The target is a type II toxin-antitoxin system RelE/ParE family toxin from Flavobacteriales: MRIIWSSKAETDLYNIIGYIHEYSPLNAKKVLKSILEFSETFANRPYKYQKEEFFNDESVRRAVTYSYRIVYKIYKEDIKILRVFNTRQQPNKI

The starting antibody Fv, numbered sequentially along each chain, is: VH: QVQLVQSGAEVKKPGSSVKVSCKASGGIFSRMVFSWVRQAPGQGLEYLGYIDVIILDTNYNEKFKGRVTITADKSTSTAYMELSSLRSEDTAVYYCARAKLDLSSTKIGIDVWGQGTMVTVSS VL: DVVMTQSPLSLPVTLGQPASISCRSSQSLYRPNNGNFLNWFQQRPGQSPRRLIYKASLRSSGVPDRFSGSGSGTDFTLKISRVEAEDVGVYYCMQNFHDPLTFGQGTKLEIK

The two are predicted to dock like this:
């Protein structure tokens, strides 16, 4: 399965990384790599993580690593990253 | 469309440095990776390194061992490459090249090329 | 460094005939779920390079469908189904899986 990123998820990621970079460029690099590496694992076991309840859709999952939640949708041949949140945030409507 | 416009040709003496600019238009500069590639007269392509503008992280081809410095200025949408301690064998056309960072694979690609900058190193 | 070996290095072709260029990598360029990290560039005389193919087989926007890429792992091929006069130039493969990025030596395509 391929991993693809929605433009909303890209914007989420760049905003998170940009914020961290203002305080710690080294930590921004580590967090970026950590999020990207974590997202690559979704292709191996797409249904491993919990359903994202806001969608009421079995194909929409949420995965949490450290301080970040990643919401993704499973398609026939692809996994699409929909949103990236700080875990202290409540999910907004997508 | 995305365009990359490079600075003009330069003639340099051995031992000096050159700094080539690459101004990007179109696209989102802060989400791009800029690579630098050179081509000696009548020769193939040789990779120098890249800058990831997202986090201003750089990676250099070990062959150049600290002679190359790659930077970016978000306020002017311009990437730069500086090559120091110039030798006659550094005579080449220097290309900037751009790709969008592929978040799905984390690999650095090349999709758009500048027009090239001829750098001649002679006494 | 990953060595990229192109064959042939010089390719004279009759106008309207097919052309085929081989590229071999010293290491695998395949990643499960991401495909192959192999690119093809065209450099026309006096011009900067232009990307034709990425991920071994995907055509860049604006590239004619007479250009196609195939292969996996270490062996890759660029094909031109019918060579046109505008196809004259040097063709390079490039791998972007291993650091540093490396290019093949180039294949000069000429019209006989």
């Amino acid at each position: 399965m391929r991993i693809i990123w929605s433009s909303k998820a890209e914007t989420d990621l760049y905003n998170i990384i940009g914020y961290i970079h203002e305080y710690s460029p080294l930590n921004a690099k580590k967090v970026l790599k950590s999020i990207l590496e974590f997202s690559e694992t979704f292709a191996n076991r797409p249904y491993k993580y919990q359903k994202e309840e806001f969608f009421n859709d079995e194909s929409v999952r949420r995965a949490v690593t450290y301080s970040y939640r990643i919401v993704y949708k499973i398609y026939k041949e692809d996994i699409k990253i929909l949103r990236v949140f700080n875990t202290r945030q409540q999910p907004n409507k997508i | 469309q995305v365009q990359l416009v490079q600075s003009g040709a330069e003639v340099k003496k051995p031992g000096s440095s050159v700094k080539v600019s690459c101004k990007a238009s179109g696209g989102i500069f802060s989400r791009m990776v800029f690579s630098w590639v050179r081509q000696a007269p009548g020769q193939g392509l040789e990779y120098l390194g890249y800058i990831d503008v997202i986090i201003l992280d750089t990676n250099y081809n070990e062959k150049f061992k600290g002679r190359v410095t790659i930077t970016a200025d978000k306020s002017t949408s311009t990437a730069y490459m500086e090559l120091s301690s110039l030798r006659s064998e550094d005579t080449a056309v220097y290309y900037c090249a751009r790709a969008k960072l592929d978040l799905s694979s984390t690999k650095i690609g090349i999709d758009v090329w500048g027009q090239g900058t001829m750098v001649t190193v002679s006494s | 460094d990953v060595v990229m070996t192109q064959s042939p290095l010089s390719l004279p072709v009759t106008l309207g005939q097919p052309a085929s260029i081989s590229c071999r990598s010293s290491q695998s360029l395949y990643r499960p779920n991401n495909g192959n990290f192999l690119n093809w560039f065209q450099q026309r005389p006096g011009q900067s390079p232009r990307r034709l193919i990425y991920k071994a087989s995907l055509r860049s926007s604006g590239v004619p469908d007479r250009f196609s890429g195939s292969g996996s792992g270490t062996d890759f091929t660029l094909k031109i189904s019918r060579v046109e006069a505008e196809d004259v130039g040097v063709y390079y493969c490039m791998q972007n899986f291993h650091d540093p990025l490396t290019f093949g030596q180039g294949t000069k395509l000429e019209i006989k």

Every structure and binding effect here is inferred by computation rather than observed.

The first variant is H:I55V+H:T106R (H: and L: mark the binder's heavy and light chains, and target residues have no prefix). H:I55 in CDR-H2 rests against K29 and L32, and H:T106 in CDR-H3 against L36. Can you tell how binding shifts, if at all?

It is predicted to shift sharply upward, making this the best design so far. H:V55 touches A28 and forms a backbone hydrogen bond to H21. H:R106 lies along L36 and E37 and forms salt bridges with E37 and E40, while H:S104 loses its hydrogen bond to the I3 backbone. Charge pairing plausibly helps, but this variant cannot separate the two substitutions.

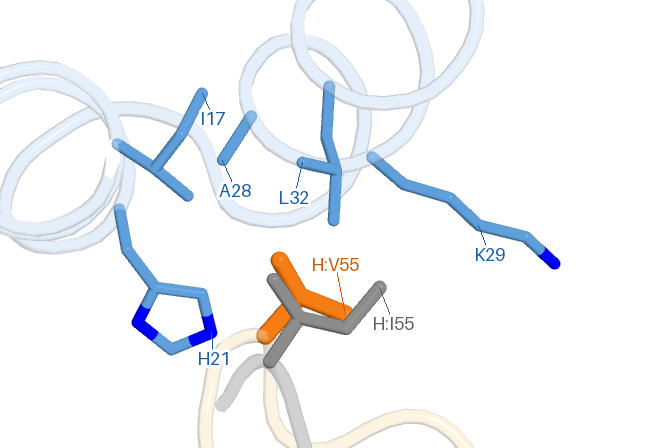
H:I55V near I17, H21, A28, K29 and L32, with the old side chain gray, the new one orange and target residues blue. These views use one predicted model apiece and draw its polar contacts as dashes; a bond that most other predictions lack is treated as absent in the text.

Would H:R106S, which replaces the arginine paired with E37 and E40, hurt how the binder sticks?

Yes, it is predicted to hurt, so arginine stays. Serine manages a hydrogen bond to E40, but the salt bridges and the L36 contact disappear. This acidic patch seems to prefer a long, positive side chain.

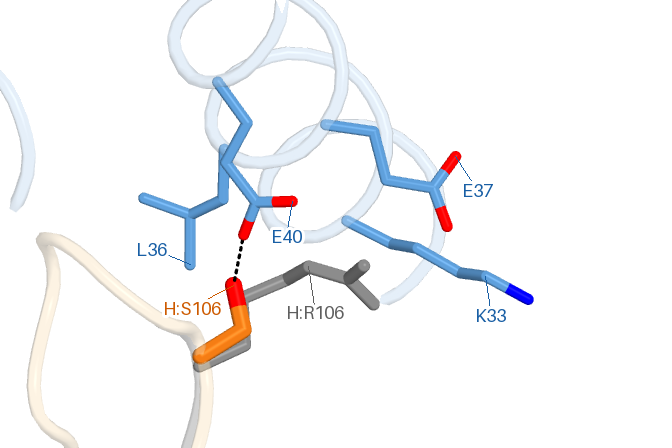
H:R106S beside K33, L36, E37 and E40.

H:L103 in CDR-H3 nestles among W5, E10, L13, Y14 and L36. After H:L103F, does the binder hold on more or less avidly?

More avidly, by prediction, and the substitution is carried forward. Phenylalanine has the same neighbors, so its larger ring probably fills this mostly hydrophobic, partly aromatic pocket better. Next door, H:S104 gives up its packing against I3 but recovers the hydrogen bond to that residue's backbone.

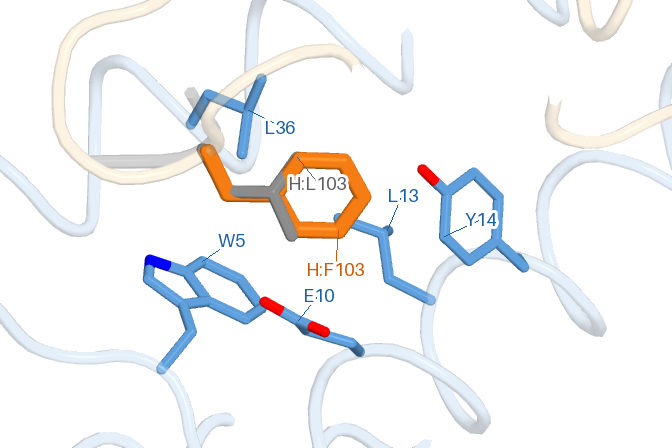
H:L103F among W5, E10, L13, Y14 and L36.

H:D57 in CDR-H2 forms a salt bridge with K29, and H:F103 occupies the pocket we just met. Which way, if any, does binding shift with H:D57F+H:F103D?

Predicted binding falls steeply, and neither substitution is kept. The variant cannot be placed reliably on the target, so we have no new contacts to read. Removing a salt bridge and burying a negative charge near E10 could both be costly.

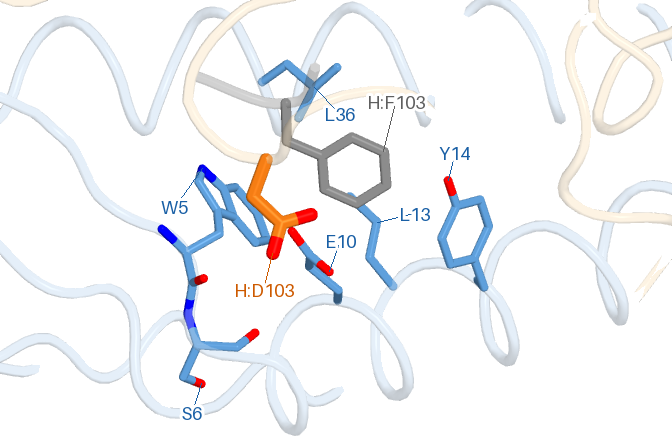
H:F103D laid onto the earlier design's pose, with W5, S6, E10, L13, Y14 and L36.

H:D52 in CDR-H2 only grazes L32. Would H:D52L hurt the binder's grip?

No, it is actually expected to help, and it joins the best design so far. Leucine also just brushes L32, while H:R31 gains a backbone hydrogen bond to Y14. The direct contacts explain little. Perhaps removing a charge beside a hydrophobic surface helps, or the neighboring loops settle differently.

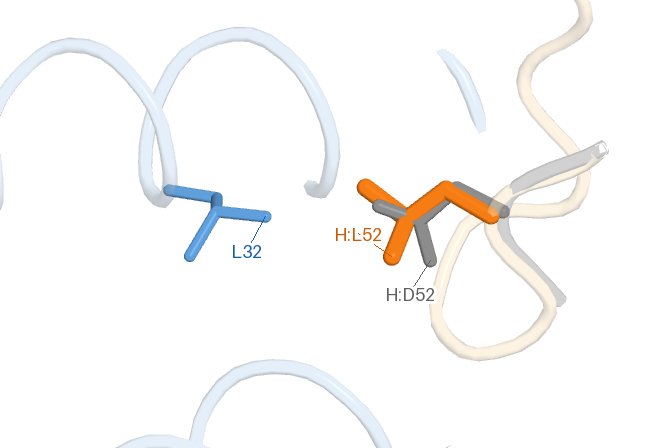
H:D52L next to L32.

H:I54 in CDR-H2 leans on Y14 and I17. After H:I54V, is binding tighter or looser?

Apparently neither, as computed binding looks about the same, and isoleucine stays. Valine reaches both residues too, which suggests that the extra carbon of isoleucine adds little.

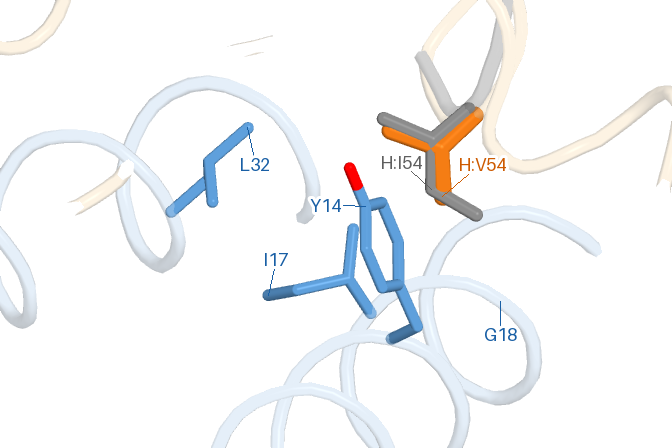
H:I54V with Y14, I17, G18 and L32.

H:S104 in CDR-H3 hydrogen-bonds to the backbone of I3. Can you say how binding responds to H:S104I?

It shifts downward in the prediction, so serine remains. Isoleucine lies against I3 but has no hydroxyl to offer, and L:N33 in CDR-L1 loses both its packing with M1 and its hydrogen bond to the M1 backbone. A small polar residue probably suits the edge of this target strand better.

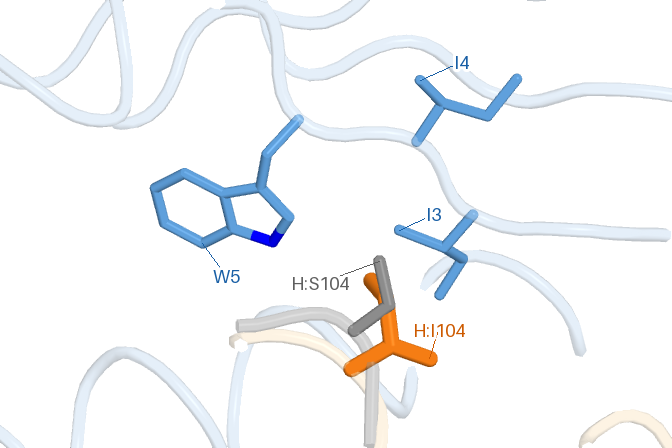
H:S104I alongside I3, I4 and W5.

H:R31 in CDR-H1 touches T11 and Y14, with a hydrogen bond to T11 and a backbone hydrogen bond to Y14, while H:S104 holds the I3 backbone. Would H:R31I+H:S104L hurt how the binder sticks?

Yes, it is predicted to hurt badly, and the pair is set aside. No dependable model of the complex emerges. Both substitutions remove side chains that make hydrogen bonds, which may explain the drop, but we cannot divide the blame.

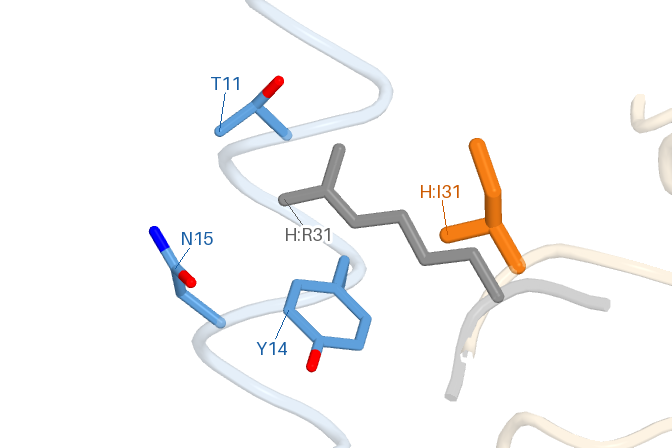
H:R31I near T11, Y14 and N15.

Return to H:R106, stretched over L36 and paired with E37 and E40. After H:R106I, does the binder bind more or less avidly?

Less avidly, the computation suggests, so arginine is retained. Isoleucine touches L36 and E40, and H:V55 picks up a contact with L32. That packing apparently cannot replace the salt bridges.

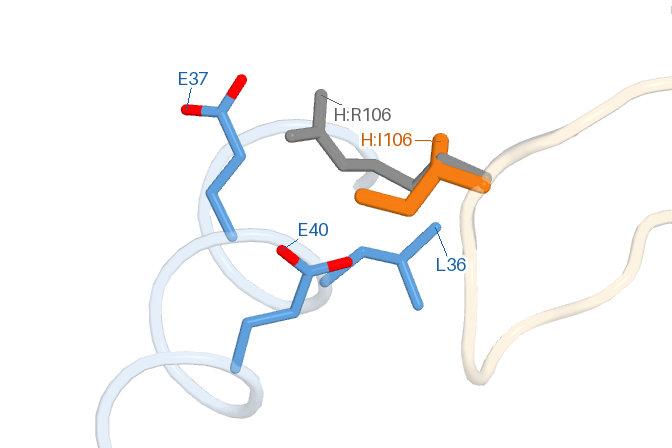
H:R106I beside L36, E37 and E40.

And how does binding shift, if at all, when H:R106H replaces that same salt-bridging arginine?

Modelled binding shifts downward, and arginine again stays. Histidine contacts L36, E37 and E40 and hydrogen-bonds to E40, while H:V55 reaches L32. Histidine is shorter and mostly uncharged at neutral pH, so even packing and a hydrogen bond together seem to fall short of a charge pair.

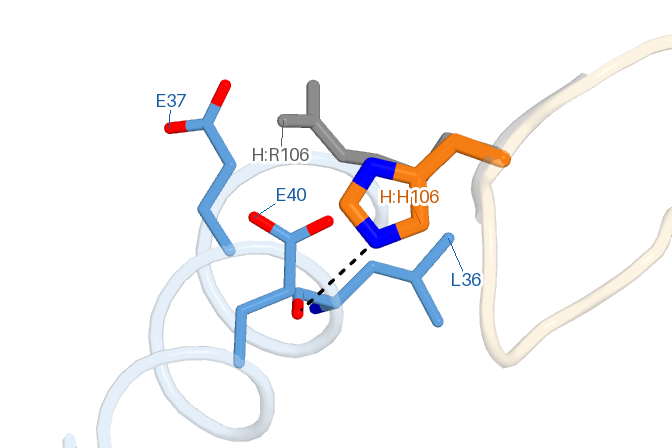
H:R106H facing L36, E37 and E40.

H:R31 engages T11 and Y14, and H:I54 rests on Y14 and I17. Would H:R31S+H:I54L hurt the binder's hold?

Yes, the predicted loss is large, and neither is adopted. H:S31 still touches Y14 but loses T11 and the hydrogen bonds. H:L54 keeps its neighbors and adds L32, and H:K100 gains a salt bridge with E10. Lost bulk at H:31 or an awkward leucine shape at H:54 could outweigh those gains, though neither is tested alone.

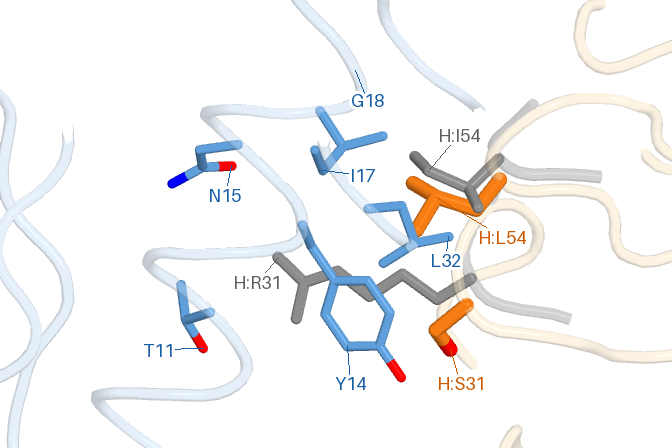
H:R31S+H:I54L with T11, Y14, N15, I17, G18 and L32.

H:F103 sits in the pocket around W5 and Y14, and H:R106 pairs with E37 and E40. After H:F103L+H:R106E, is binding more or less avid?

Less avid, by prediction, so the best design so far stands. Leucine keeps the pocket contacts, while glutamate touches L36 and E40 and brings its negative charge close to E37 and E40. The hydrogen bonds from H:R31 to Y14 and H:S104 to I3 vanish, although new contacts include a salt bridge from H:K100 to E10. Charge repulsion and a less well filled pocket probably both contribute, in line with the single substitutions.

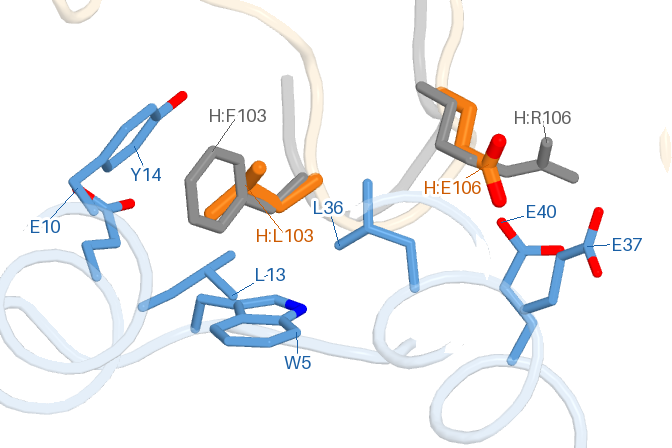
H:F103L+H:R106E among W5, E10, L13, Y14, L36, E37 and E40.

Now take H:R31 alone, with its hydrogen bonds to T11 and Y14. Can you tell how binding shifts with H:R31Y?

It shows no real shift in the prediction, and arginine stays. Tyrosine keeps the packing and backbone hydrogen bond with Y14 and trades T11 for a hydrogen bond to N15. A large side chain able to hydrogen-bond may matter more here than positive charge.

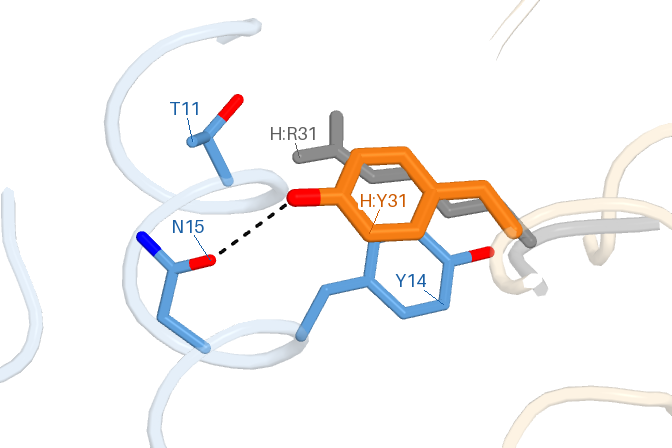
H:R31Y next to T11, Y14 and N15.

H:V55 now sits against H21, A28 and K29, with a backbone hydrogen bond to H21. Would H:V55Y hurt how the binder sticks?

Yes, it is expected to hurt, so valine is kept. Tyrosine extends the contacts to I17 and L32, but the hydrogen bond is lost. Its bulk may push the loop's backbone out of position, so touching more of the target need not mean fitting better.

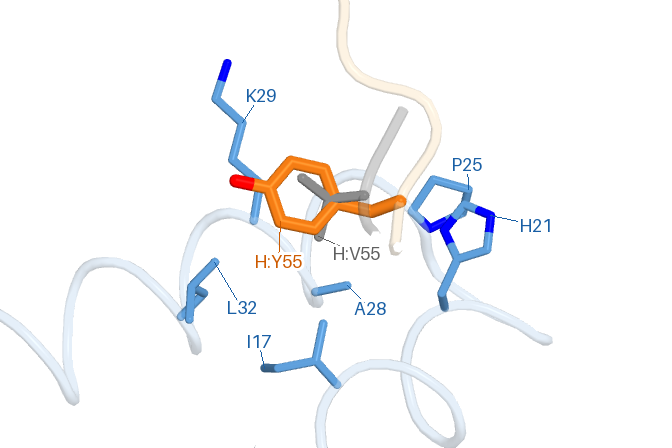
H:V55Y amid I17, H21, P25, A28, K29 and L32.

H:L101 in CDR-H3 makes only glancing contact with Y14, L32 and L36. After H:L101G, does the binder bind more or less avidly?

Far less avidly, according to the prediction, and leucine stays. Glycine just skims Y14, and H:R106 loses its packing against E37. Such small changes hardly explain so large a drop. Leucine may brace the loop, whereas flexible glycine could let it slacken.

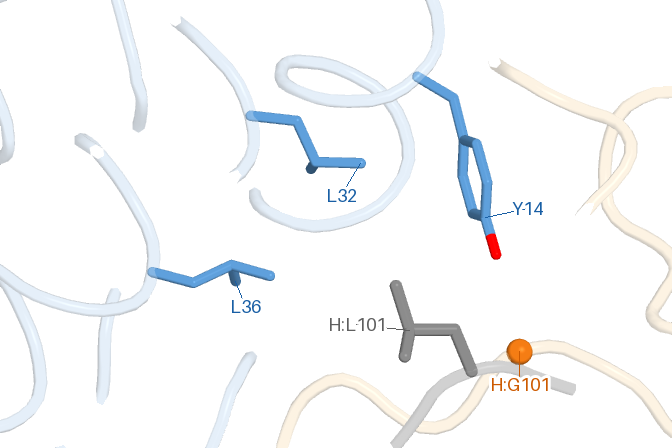
H:L101G near Y14, L32 and L36.

The best design overall carries H:D52L+H:I55V+H:L103F+H:T106R. It is predicted to bind far better than the start, with a confidently modelled interface.

Its sequence is: VH: QVQLVQSGAEVKKPGSSVKVSCKASGGIFSRMVFSWVRQAPGQGLEYLGYILVIVLDTNYNEKFKGRVTITADKSTSTAYMELSSLRSEDTAVYYCARAKLDFSSRKIGIDVWGQGTMVTVSS VL: DVVMTQSPLSLPVTLGQPASISCRSSQSLYRPNNGNFLNWFQQRPGQSPRRLIYKASLRSSGVPDRFSGSGSGTDFTLKISRVEAEDVGVYYCMQNFHDPLTFGQGTKLEIK

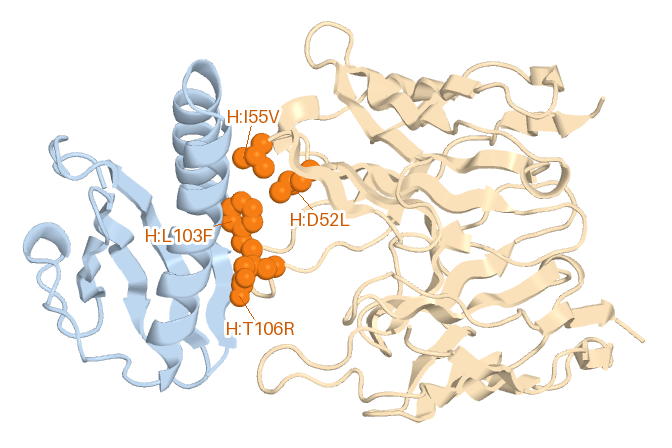
The whole final complex, with the target pale blue, the binder pale orange and side chains that differ from the start as orange spheres.

So what does this target want from a binder? In CDR-H3, the predictions favor phenylalanine at H:103 for the pocket lined by W5, E10, L13, Y14 and L36, and arginine at H:106 for E37 and E40. They also favor a small hydrogen-bonding serine at H:104 against the I3 backbone, with L:N33 meeting M1 nearby, and leucine at H:101, perhaps as a brace.

In CDR-H2, they favor leucine over aspartate at H:52, either isoleucine or valine at H:54, and a compact valine at H:55 beside H21. H:L56 also touches H21 and H:D57 pairs with K29, though neither is tested alone. In CDR-H1, arginine and tyrosine serve about equally at H:31, against Y14.

The predictions argue against neutral or acidic residues at H:106, a bulky ring at H:55, larger hydrophobic residues at H:104 and glycine at H:101. On the weaker evidence of paired substitutions, they also discourage aspartate in the H:103 pocket and a small or purely hydrophobic residue at H:31.